Interviewer: A tryptophan stands out in this site, among the methionines and other aromatic residues of a largely helical surface. It belongs to our target, a phasin domain-containing protein from Roseiflexus.

The target sequence: MTNKNAEDAVRKTYSSAQEMVGKSVKAWTELVAVSTDMAYEMVLKNWNYSRSIRSSAEQALEDALNTQARFAKEMMGVWKDYAESVSDIISKTTRKE

The starting design, an 89-residue minibinder: MSENEKLKKVVKEILKVLKKSQAKAEKYFKELIKSNKKVVKALKKHNANPKITKAMEKVVKVQTKEYKTHKKETKDEEKILKEALKKLS

The predicted pose of the binder on its target:
């Protein structure tokens, strides 16, 4: 009984990690795309308005775009590494069956 | 090592990896949110079009909500694993 409950919890965690990877990839791709589109529209629409806001806002926007690109890459890696680590832990426990 | 001890070790190792993954995710979420807050601040400082400023504020709000959702999901997984560990003890 107790061992079955623990096995069920591990199995649920493994399935949850796989699902989180899939959801995270989809969610981050959509979030990054929406944020990038808004940023480009902002830059294009504000390009000809004012010299003072152009230079300051353009720098902040460029930094934000670089951060968004890094975020997408790093978060996909975080959840991929998590899923692989969980799989490795389970494999080491069941190796040589 | 007994079957019970193997499962206990597995749960403990998964908990450790989950916490490590959450710490990294938290760092990247905070960096993302902070960078877009800087854009909002710059737009306000230079009296940019209010529609654009409000749109960026909405982006920050959405990103903050996604961070909170991710944190809650990780806490729920942590709770399940801790309950399993308690029953193995």
């Amino acid at each position: 009984m107790t061992n079955k409950n623990a096995e069920d919890a591990v199995r649920k965690t493994y399935s949850s990690a796989q699902e989180m990877v899939g959801k995270s990839v989809k969610a981050w791709t959509e979030l990054v795309a929406v944020s990038t589109d808004m940023a480009y529209e902002m830059v294009l629409k504000n390009w000809n308005y004012s010299r003072s806001i152009r230079s300051s806002a353009e720098q902040a926007l460029e930094d934000a775009l670089n951060t968004q690109a890094r975020f997408a890459k790093e978060m996909m890696g975080v959840w991929k590494d998590y899923a692989e680590s969980v799989s490795d832990i389970i494999s080491k426990t069941t190796r040589k069956e | 090592m007994s079957e019970n001890e193997k499962l206990k070790k597995v749960v403990k190792e998964i908990l450790k990896v989950l916490k490590k993954s959450q710490a990294k995710a938290e760092k990247y979420f905070k960096e993302l949110i902070k960078s877009n807050k800087k854009v909002v601040k710059a737009l306000k400082k230079h009296n940019a079009n209010p529609k654009i400023t409000k749109a960026m504020e909405k982006v920050v709000k959405v990103q903050t909500k996604e961070y909170k959702t991710h944190k809650k999901e990780t806490k729920d997984e942590e709770k399940i694993l801790k309950e399993a560990l308690k029953k193995l003890s």

Designer: That is target W79, and the binder lays two helices along the surface around it. Every structure and binding effect here is computed, not measured. Each trial makes replacements in the reference, the best binder so far.

Interviewer: Binder E77, on the second helix, hydrogen-bonds to target S16 and Y82. In which direction does E77H push predicted binding?

Designer: Upward, so it becomes the reference. Histidine keeps both hydrogen bonds and adds packing against target A17, M20 and Y82. Its ring probably suits a spot that is both polar and greasy.

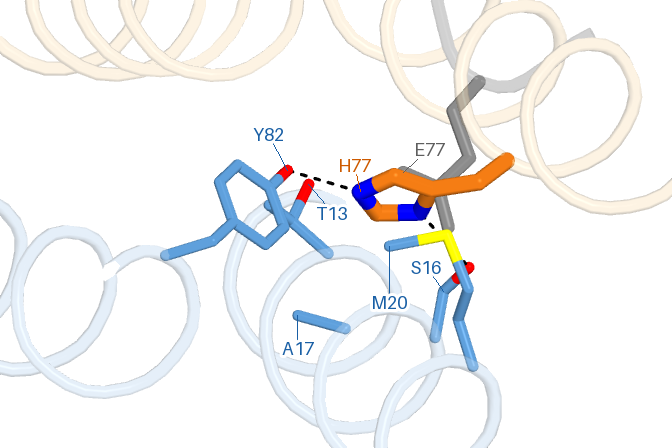
Close-up of E77H with target S16, A17, M20 and Y82, showing the old side chain in gray, the new in orange and target residues in blue. Each close-up shows one of several predicted models, with close polar atoms joined by dashes; the discussion ignores those that don't recur across predictions.

Interviewer: On the first helix, binder H46 rests against target I53 and S56. I'd welcome your opinion on whether H46E pushes predicted affinity up or down.

Designer: Neither, it seems, so H46 stays. Glutamate hydrogen-bonds to target S55 and S56 and the backbone of S56 and A57, but gives up the packing, perhaps an even trade.

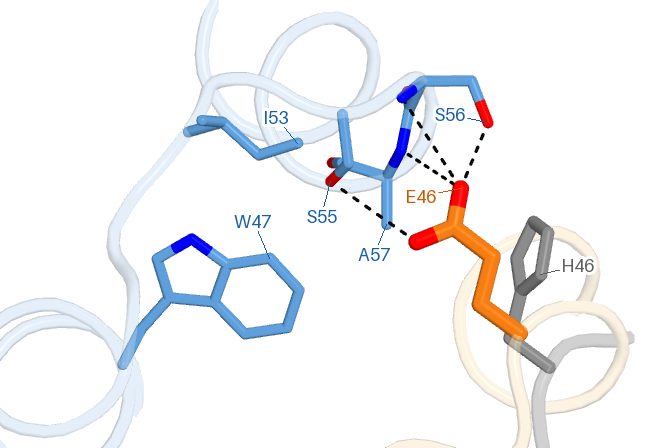
Close-up of H46E with target I53, S55, S56 and A57.

Interviewer: Take both histidines, H46 by target I53 and S56, and H77 by target S16 and Y82. True or false: with H46D/H77D, the binder is predicted to bind less well than the reference.

Designer: True, and both histidines stay. Binder D46 hydrogen-bonds to target S56, while D77 loses its hydrogen bonds and only grazes target M20. Aspartate may be too short at 77, though the paired replacements cannot be judged separately.

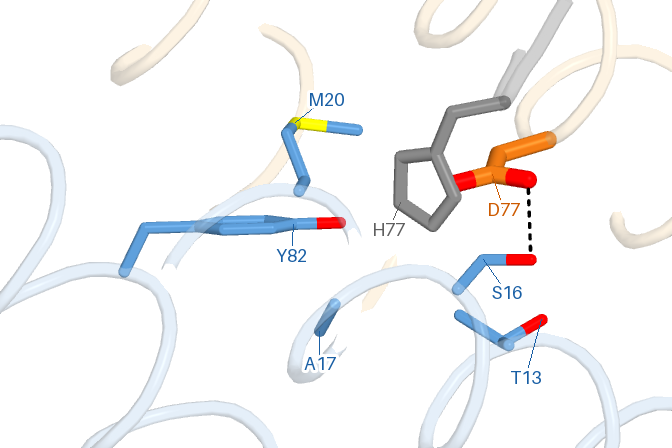
Close-up of H77D with target S16, A17, M20 and Y82.

Interviewer: Binder A25 sits against target M75 and W79, and binder E73 skims target M20, K23 and S24. For A25E/E73S, indicate the direction of any predicted change.

Designer: Sharply downward, so neither is kept. E25 hydrogen-bonds to target W79, S73 has no lasting contact, and binder L18 and S21 come away from W79. I suspect the cost of burying a charge in a hydrophobic patch, but E73S may contribute.

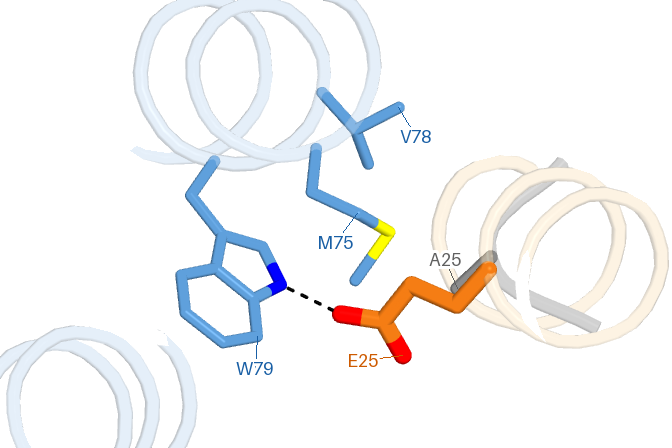
Close-up of A25E with target M75, V78 and W79.

Interviewer: Binder K38 only brushes target A60. Up, down or flat: how does K38R affect modelled binding?

Designer: Flat, and the reference stands. Arginine is just as peripheral, so one positive side chain seems as good as the other.

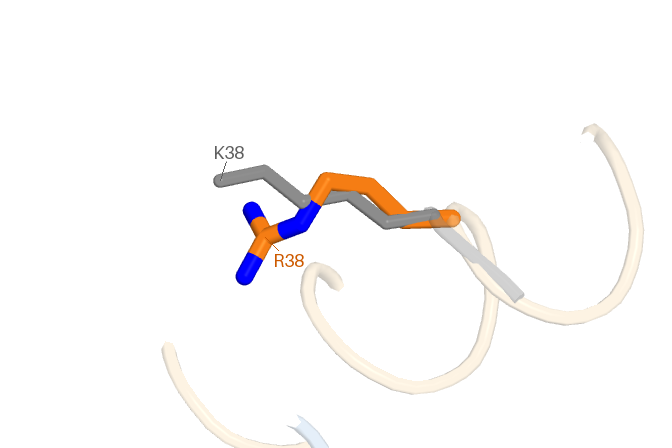
Close-up of K38R, with no target residue near enough to be drawn.

Interviewer: Binder T74 lies against target M20 and W79. Which way does T74V push predicted binding?

Designer: Upward, and it joins the reference. Valine keeps only the W79 contact, so added contacts don't explain the gain. Swapping a hydroxyl for a methyl probably suits these nonpolar surroundings.

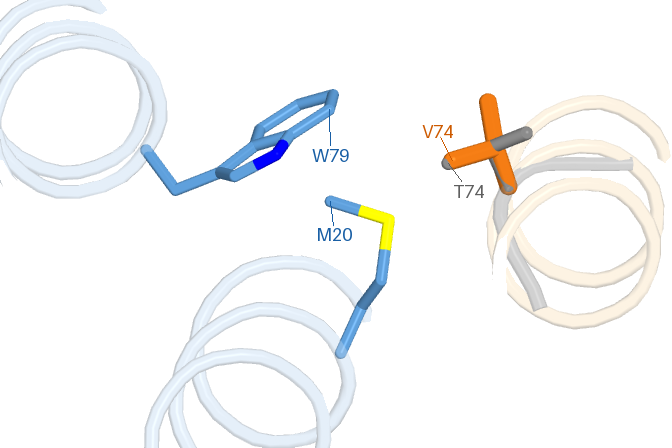
Close-up of T74V with target M20 and W79.

Interviewer: Binder A55 hardly reaches target M38. Would you expect A55M to move affinity up or down?

Designer: Neither, in the prediction, so alanine stays. Methionine reaches target M42, but ordering such a flexible chain may cost what the contact earns.

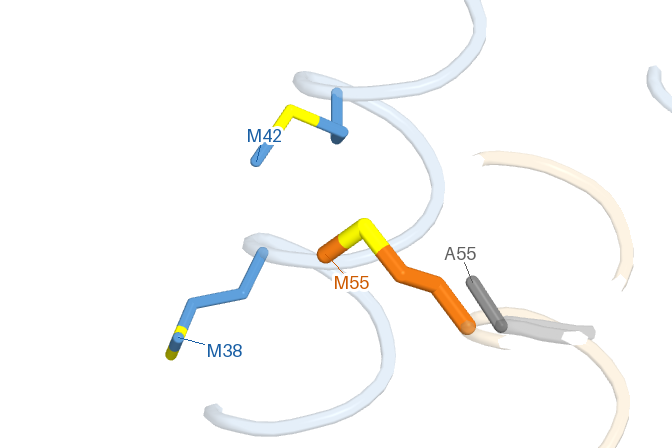
Close-up of A55M with target M38 and M42.

Interviewer: Binder E13 leans on target I89. True or false: E13Q weakens predicted binding.

Designer: False; it is modelled to bind just as well, and the reference is unchanged. Glutamine leans on the same isoleucine, suggesting the charge matters little.

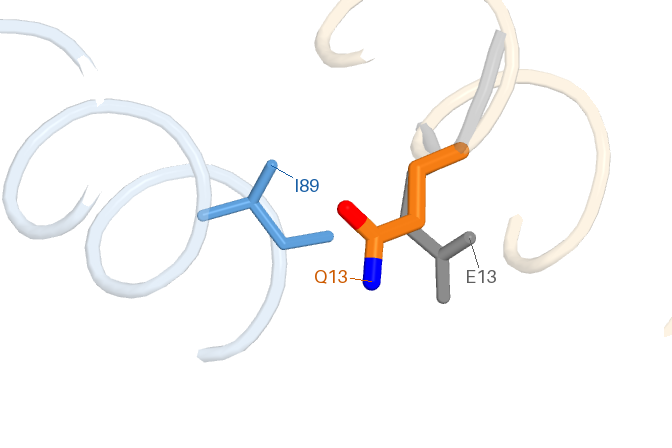
Close-up of E13Q with target I89.

Interviewer: Binder N4 grazes target T2 and A6, binder I52 meets target M42, K45 and N46, and binder V62 touches target L31. For N4R/I52A/V62M, what is the direction of any computed change?

Designer: Upward, and all three are carried forward. R4 has no persistent contact, A52 settles against target V43, and M62 spans target L31, V34 and M38. Methionine's reach across that hydrophobic stretch is a plausible reason, but no replacement here is tested alone.

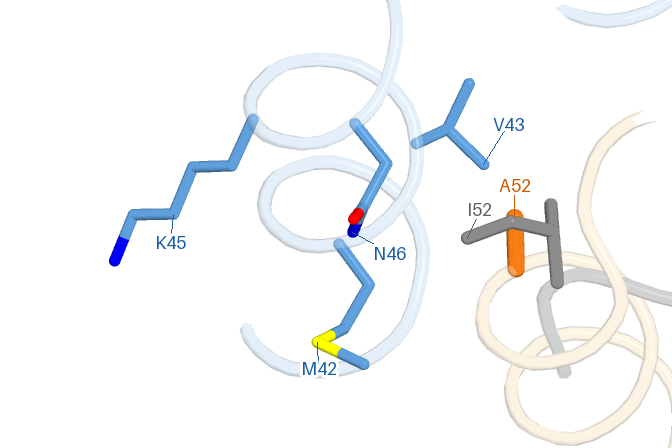
Close-up of I52A with target M42, V43, K45 and N46.

Interviewer: Back to binder E13, against target I89. Up, down or flat for E13D in the model?

Designer: Flat, so E13 remains. The shorter aspartate still reaches I89, so length seems to matter little either.

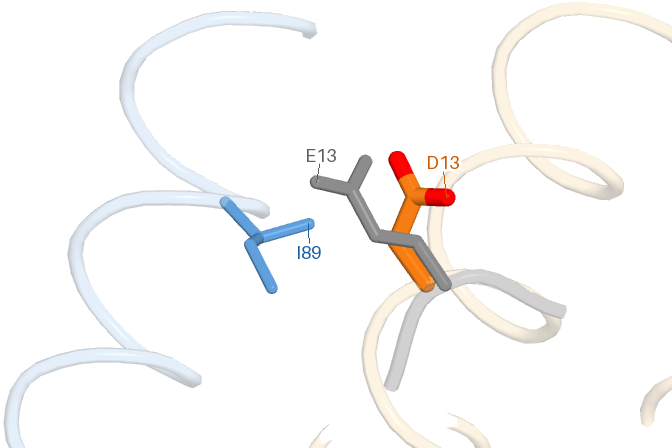
Close-up of E13D with target I89.

Interviewer: Binder K51 makes glancing contact with target M42. In which direction does K51R push predicted binding?

Designer: Nowhere; it stays put, as does the reference. Arginine ends up near the like charge of target K45, where solvent may soften any repulsion.

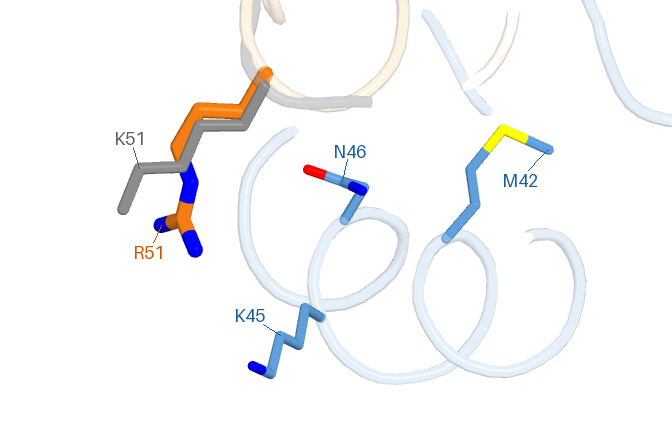
Close-up of K51R with target M42, K45 and N46.

Interviewer: Binder V17 touches target Y82, and binder Y28 covers target F71, E74, M75 and V78. What's your opinion of V17L/Y28L: predicted affinity up or down?

Designer: Up, and both enter the reference. L17 still meets target Y82, while L28 lets go of V78 and keeps the rest. The contacts offer no clear explanation. Leucine favors helices more than either old residue, which may help, but the credit belongs to the pair.

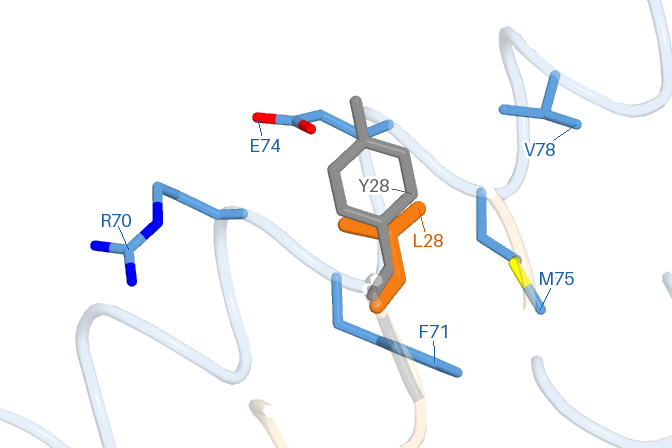
Close-up of Y28L with target F71, E74, M75 and V78.

Interviewer: Binder F29 nestles against target F71 and M75. True or false: with F29Y, modelled binding falls below the reference.

Designer: False; it holds level, and F29 stays. The ring keeps both partners, and the added hydroxyl appears to bring nothing.

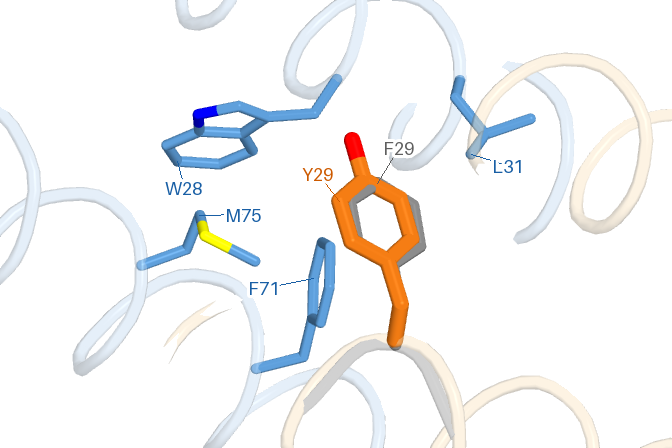
Close-up of F29Y with target F71 and M75.

Interviewer: Binder N36 touches and hydrogen-bonds to target Y40. For N36W, indicate the direction of any predicted change.

Designer: Upward, giving a new reference. Tryptophan leaves Y40, lies against target A39, L61, A64, L65 and Q68, and hydrogen-bonds to the backbone of A64. It likely fills a mostly hydrophobic space that asparagine leaves open.

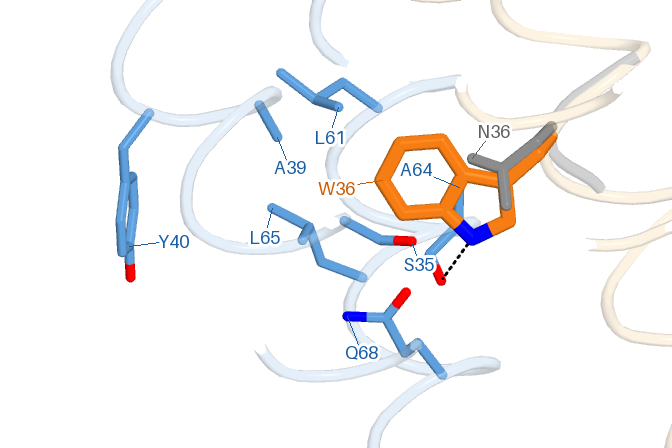
Close-up of N36W with target A39, Y40, L61, A64, L65 and Q68.

Interviewer: Binder K24 rests on target V78. Up, down or flat: what is computed for K24Y?

Designer: Flat, so lysine stays. Tyrosine finds only the same valine, which lysine's carbon chain probably covers well enough.

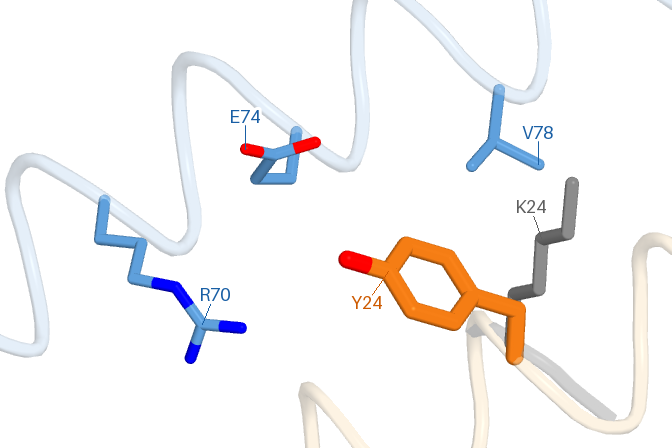
Close-up of K24Y with target R70, E74 and V78.

Interviewer: Binder S35 fits against target A64 and T67, and binder E66 against target A27 and L31. Which way does S35K/E66D push predicted binding?

Designer: Downward, so both are dropped. K35 gains a salt bridge to target D63, but D66 loses target A27, and binder W36 trades its backbone hydrogen bond for one to target Q68. Lysine may disturb the tryptophan's seating, or aspartate may be too short; either could outweigh the salt bridge.

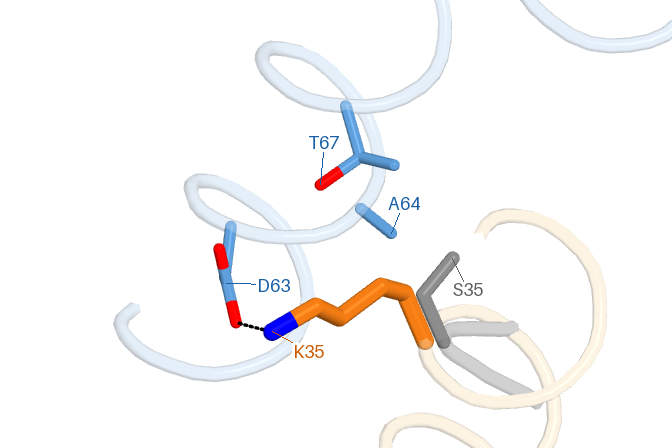
Close-up of S35K with target D63, A64 and T67.

Interviewer: Binder F29 touches target F71 and M75, while binder H77 hydrogen-bonds to target S16 and Y82. In your view, does F29W/H77W push predicted affinity up or down?

Designer: Far down, and the reference stands. Binder W29 adds target W28, and binder W77 packs against target S16, A17, M20 and W79, but both hydrogen bonds vanish. Binder I14 also slips off target T13 and I90. The bulk may shift the helices, though I can't blame either tryptophan alone.

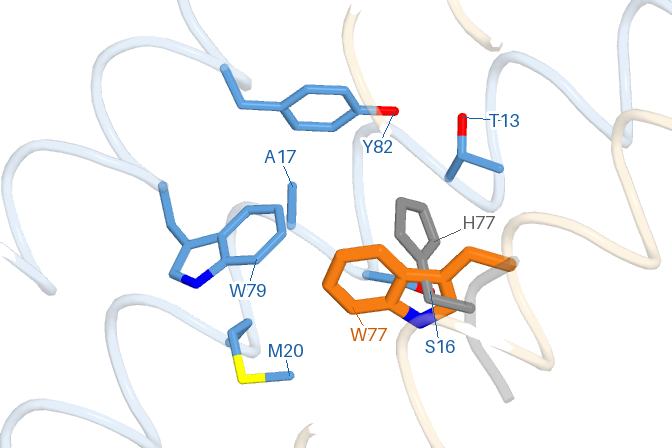
Close-up of H77W with target S16, A17, M20, W79 and Y82.

Interviewer: Binder E13 still lies on target I89. True or false: E13S leaves predicted binding weaker.

Designer: False; the prediction is level, and E13 is retained. Serine scarcely reaches I89, so even that contact seems dispensable.

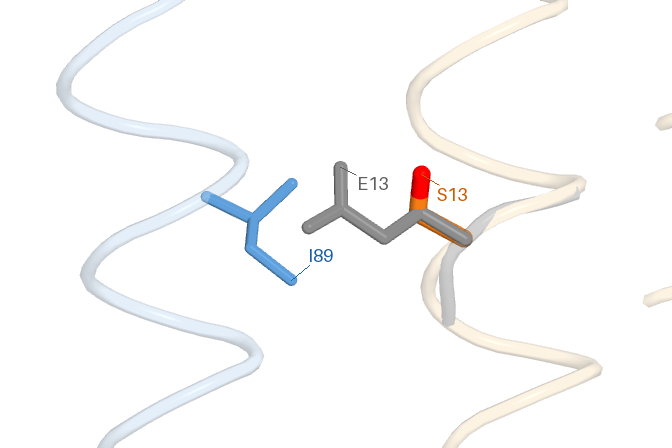
Close-up of E13S with target I89.

Interviewer: Binder E66 lies along target A27 and L31. For E66Q, what is the direction of any modelled change?

Designer: There is none, so E66 stays. Glutamine keeps both contacts, suggesting this spot uses the side chain's carbons more than its charge.

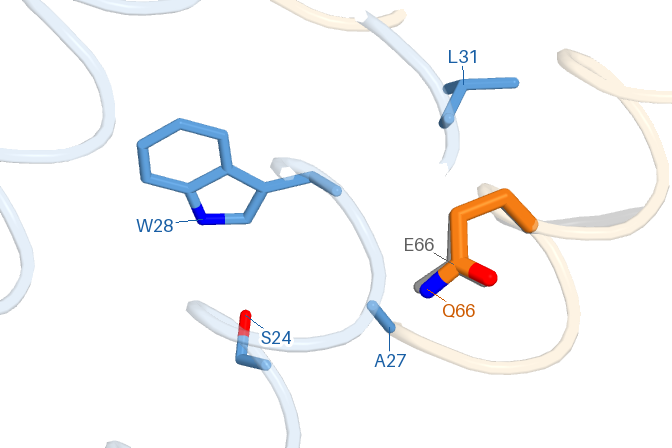
Close-up of E66Q with target A27 and L31.

Interviewer: Which design comes out best overall?

Designer: The one carrying N4R/V17L/Y28L/N36W/I52A/V62M/T74V/E77H. It is predicted to bind far better than the start, with a confidently modelled interface.

Its sequence: MSEREKLKKVVKEILKLLKKSQAKAEKLFKELIKSWKKVVKALKKHNANPKATKAMEKVVKMQTKEYKTHKKEVKDHEKILKEALKKLS

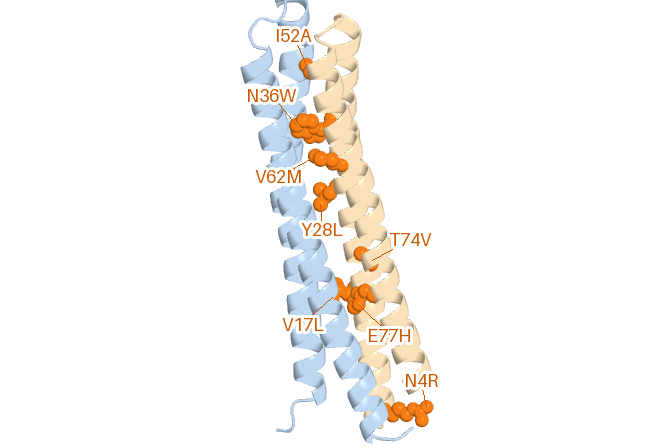
The whole final complex, with the target pale blue, the binder pale orange and side chains that differ from the start as orange spheres.

Interviewer: So what does this target want from a binder?

Designer: The predictions favor a long hydrophobic face with a few well-placed hydrogen bonds. The clearest preferences are histidine at binder 77, bonding to target S16 and Y82 while packing against M20; valine over threonine at binder 74, against target W79; and tryptophan at binder 36, against target L61, A64 and L65.

Binder I14, L18, A25 and F29 carry much of the remaining packing, along the target helix from F71 to I90. Leucines at binder 17 and 28, and methionine at 62 with alanine at 52, are favored as parts of their groups. Binder 13, 24, 38, 51 and 55 tolerate the replacements tried, without predicted gain.

The predictions argue against a charge at binder 25, aspartate or tryptophan at 77, and lysine at 35, although each comes with a second replacement that may share the blame. They also warn against trusting a new hydrogen bond or salt bridge when the packing around it suffers.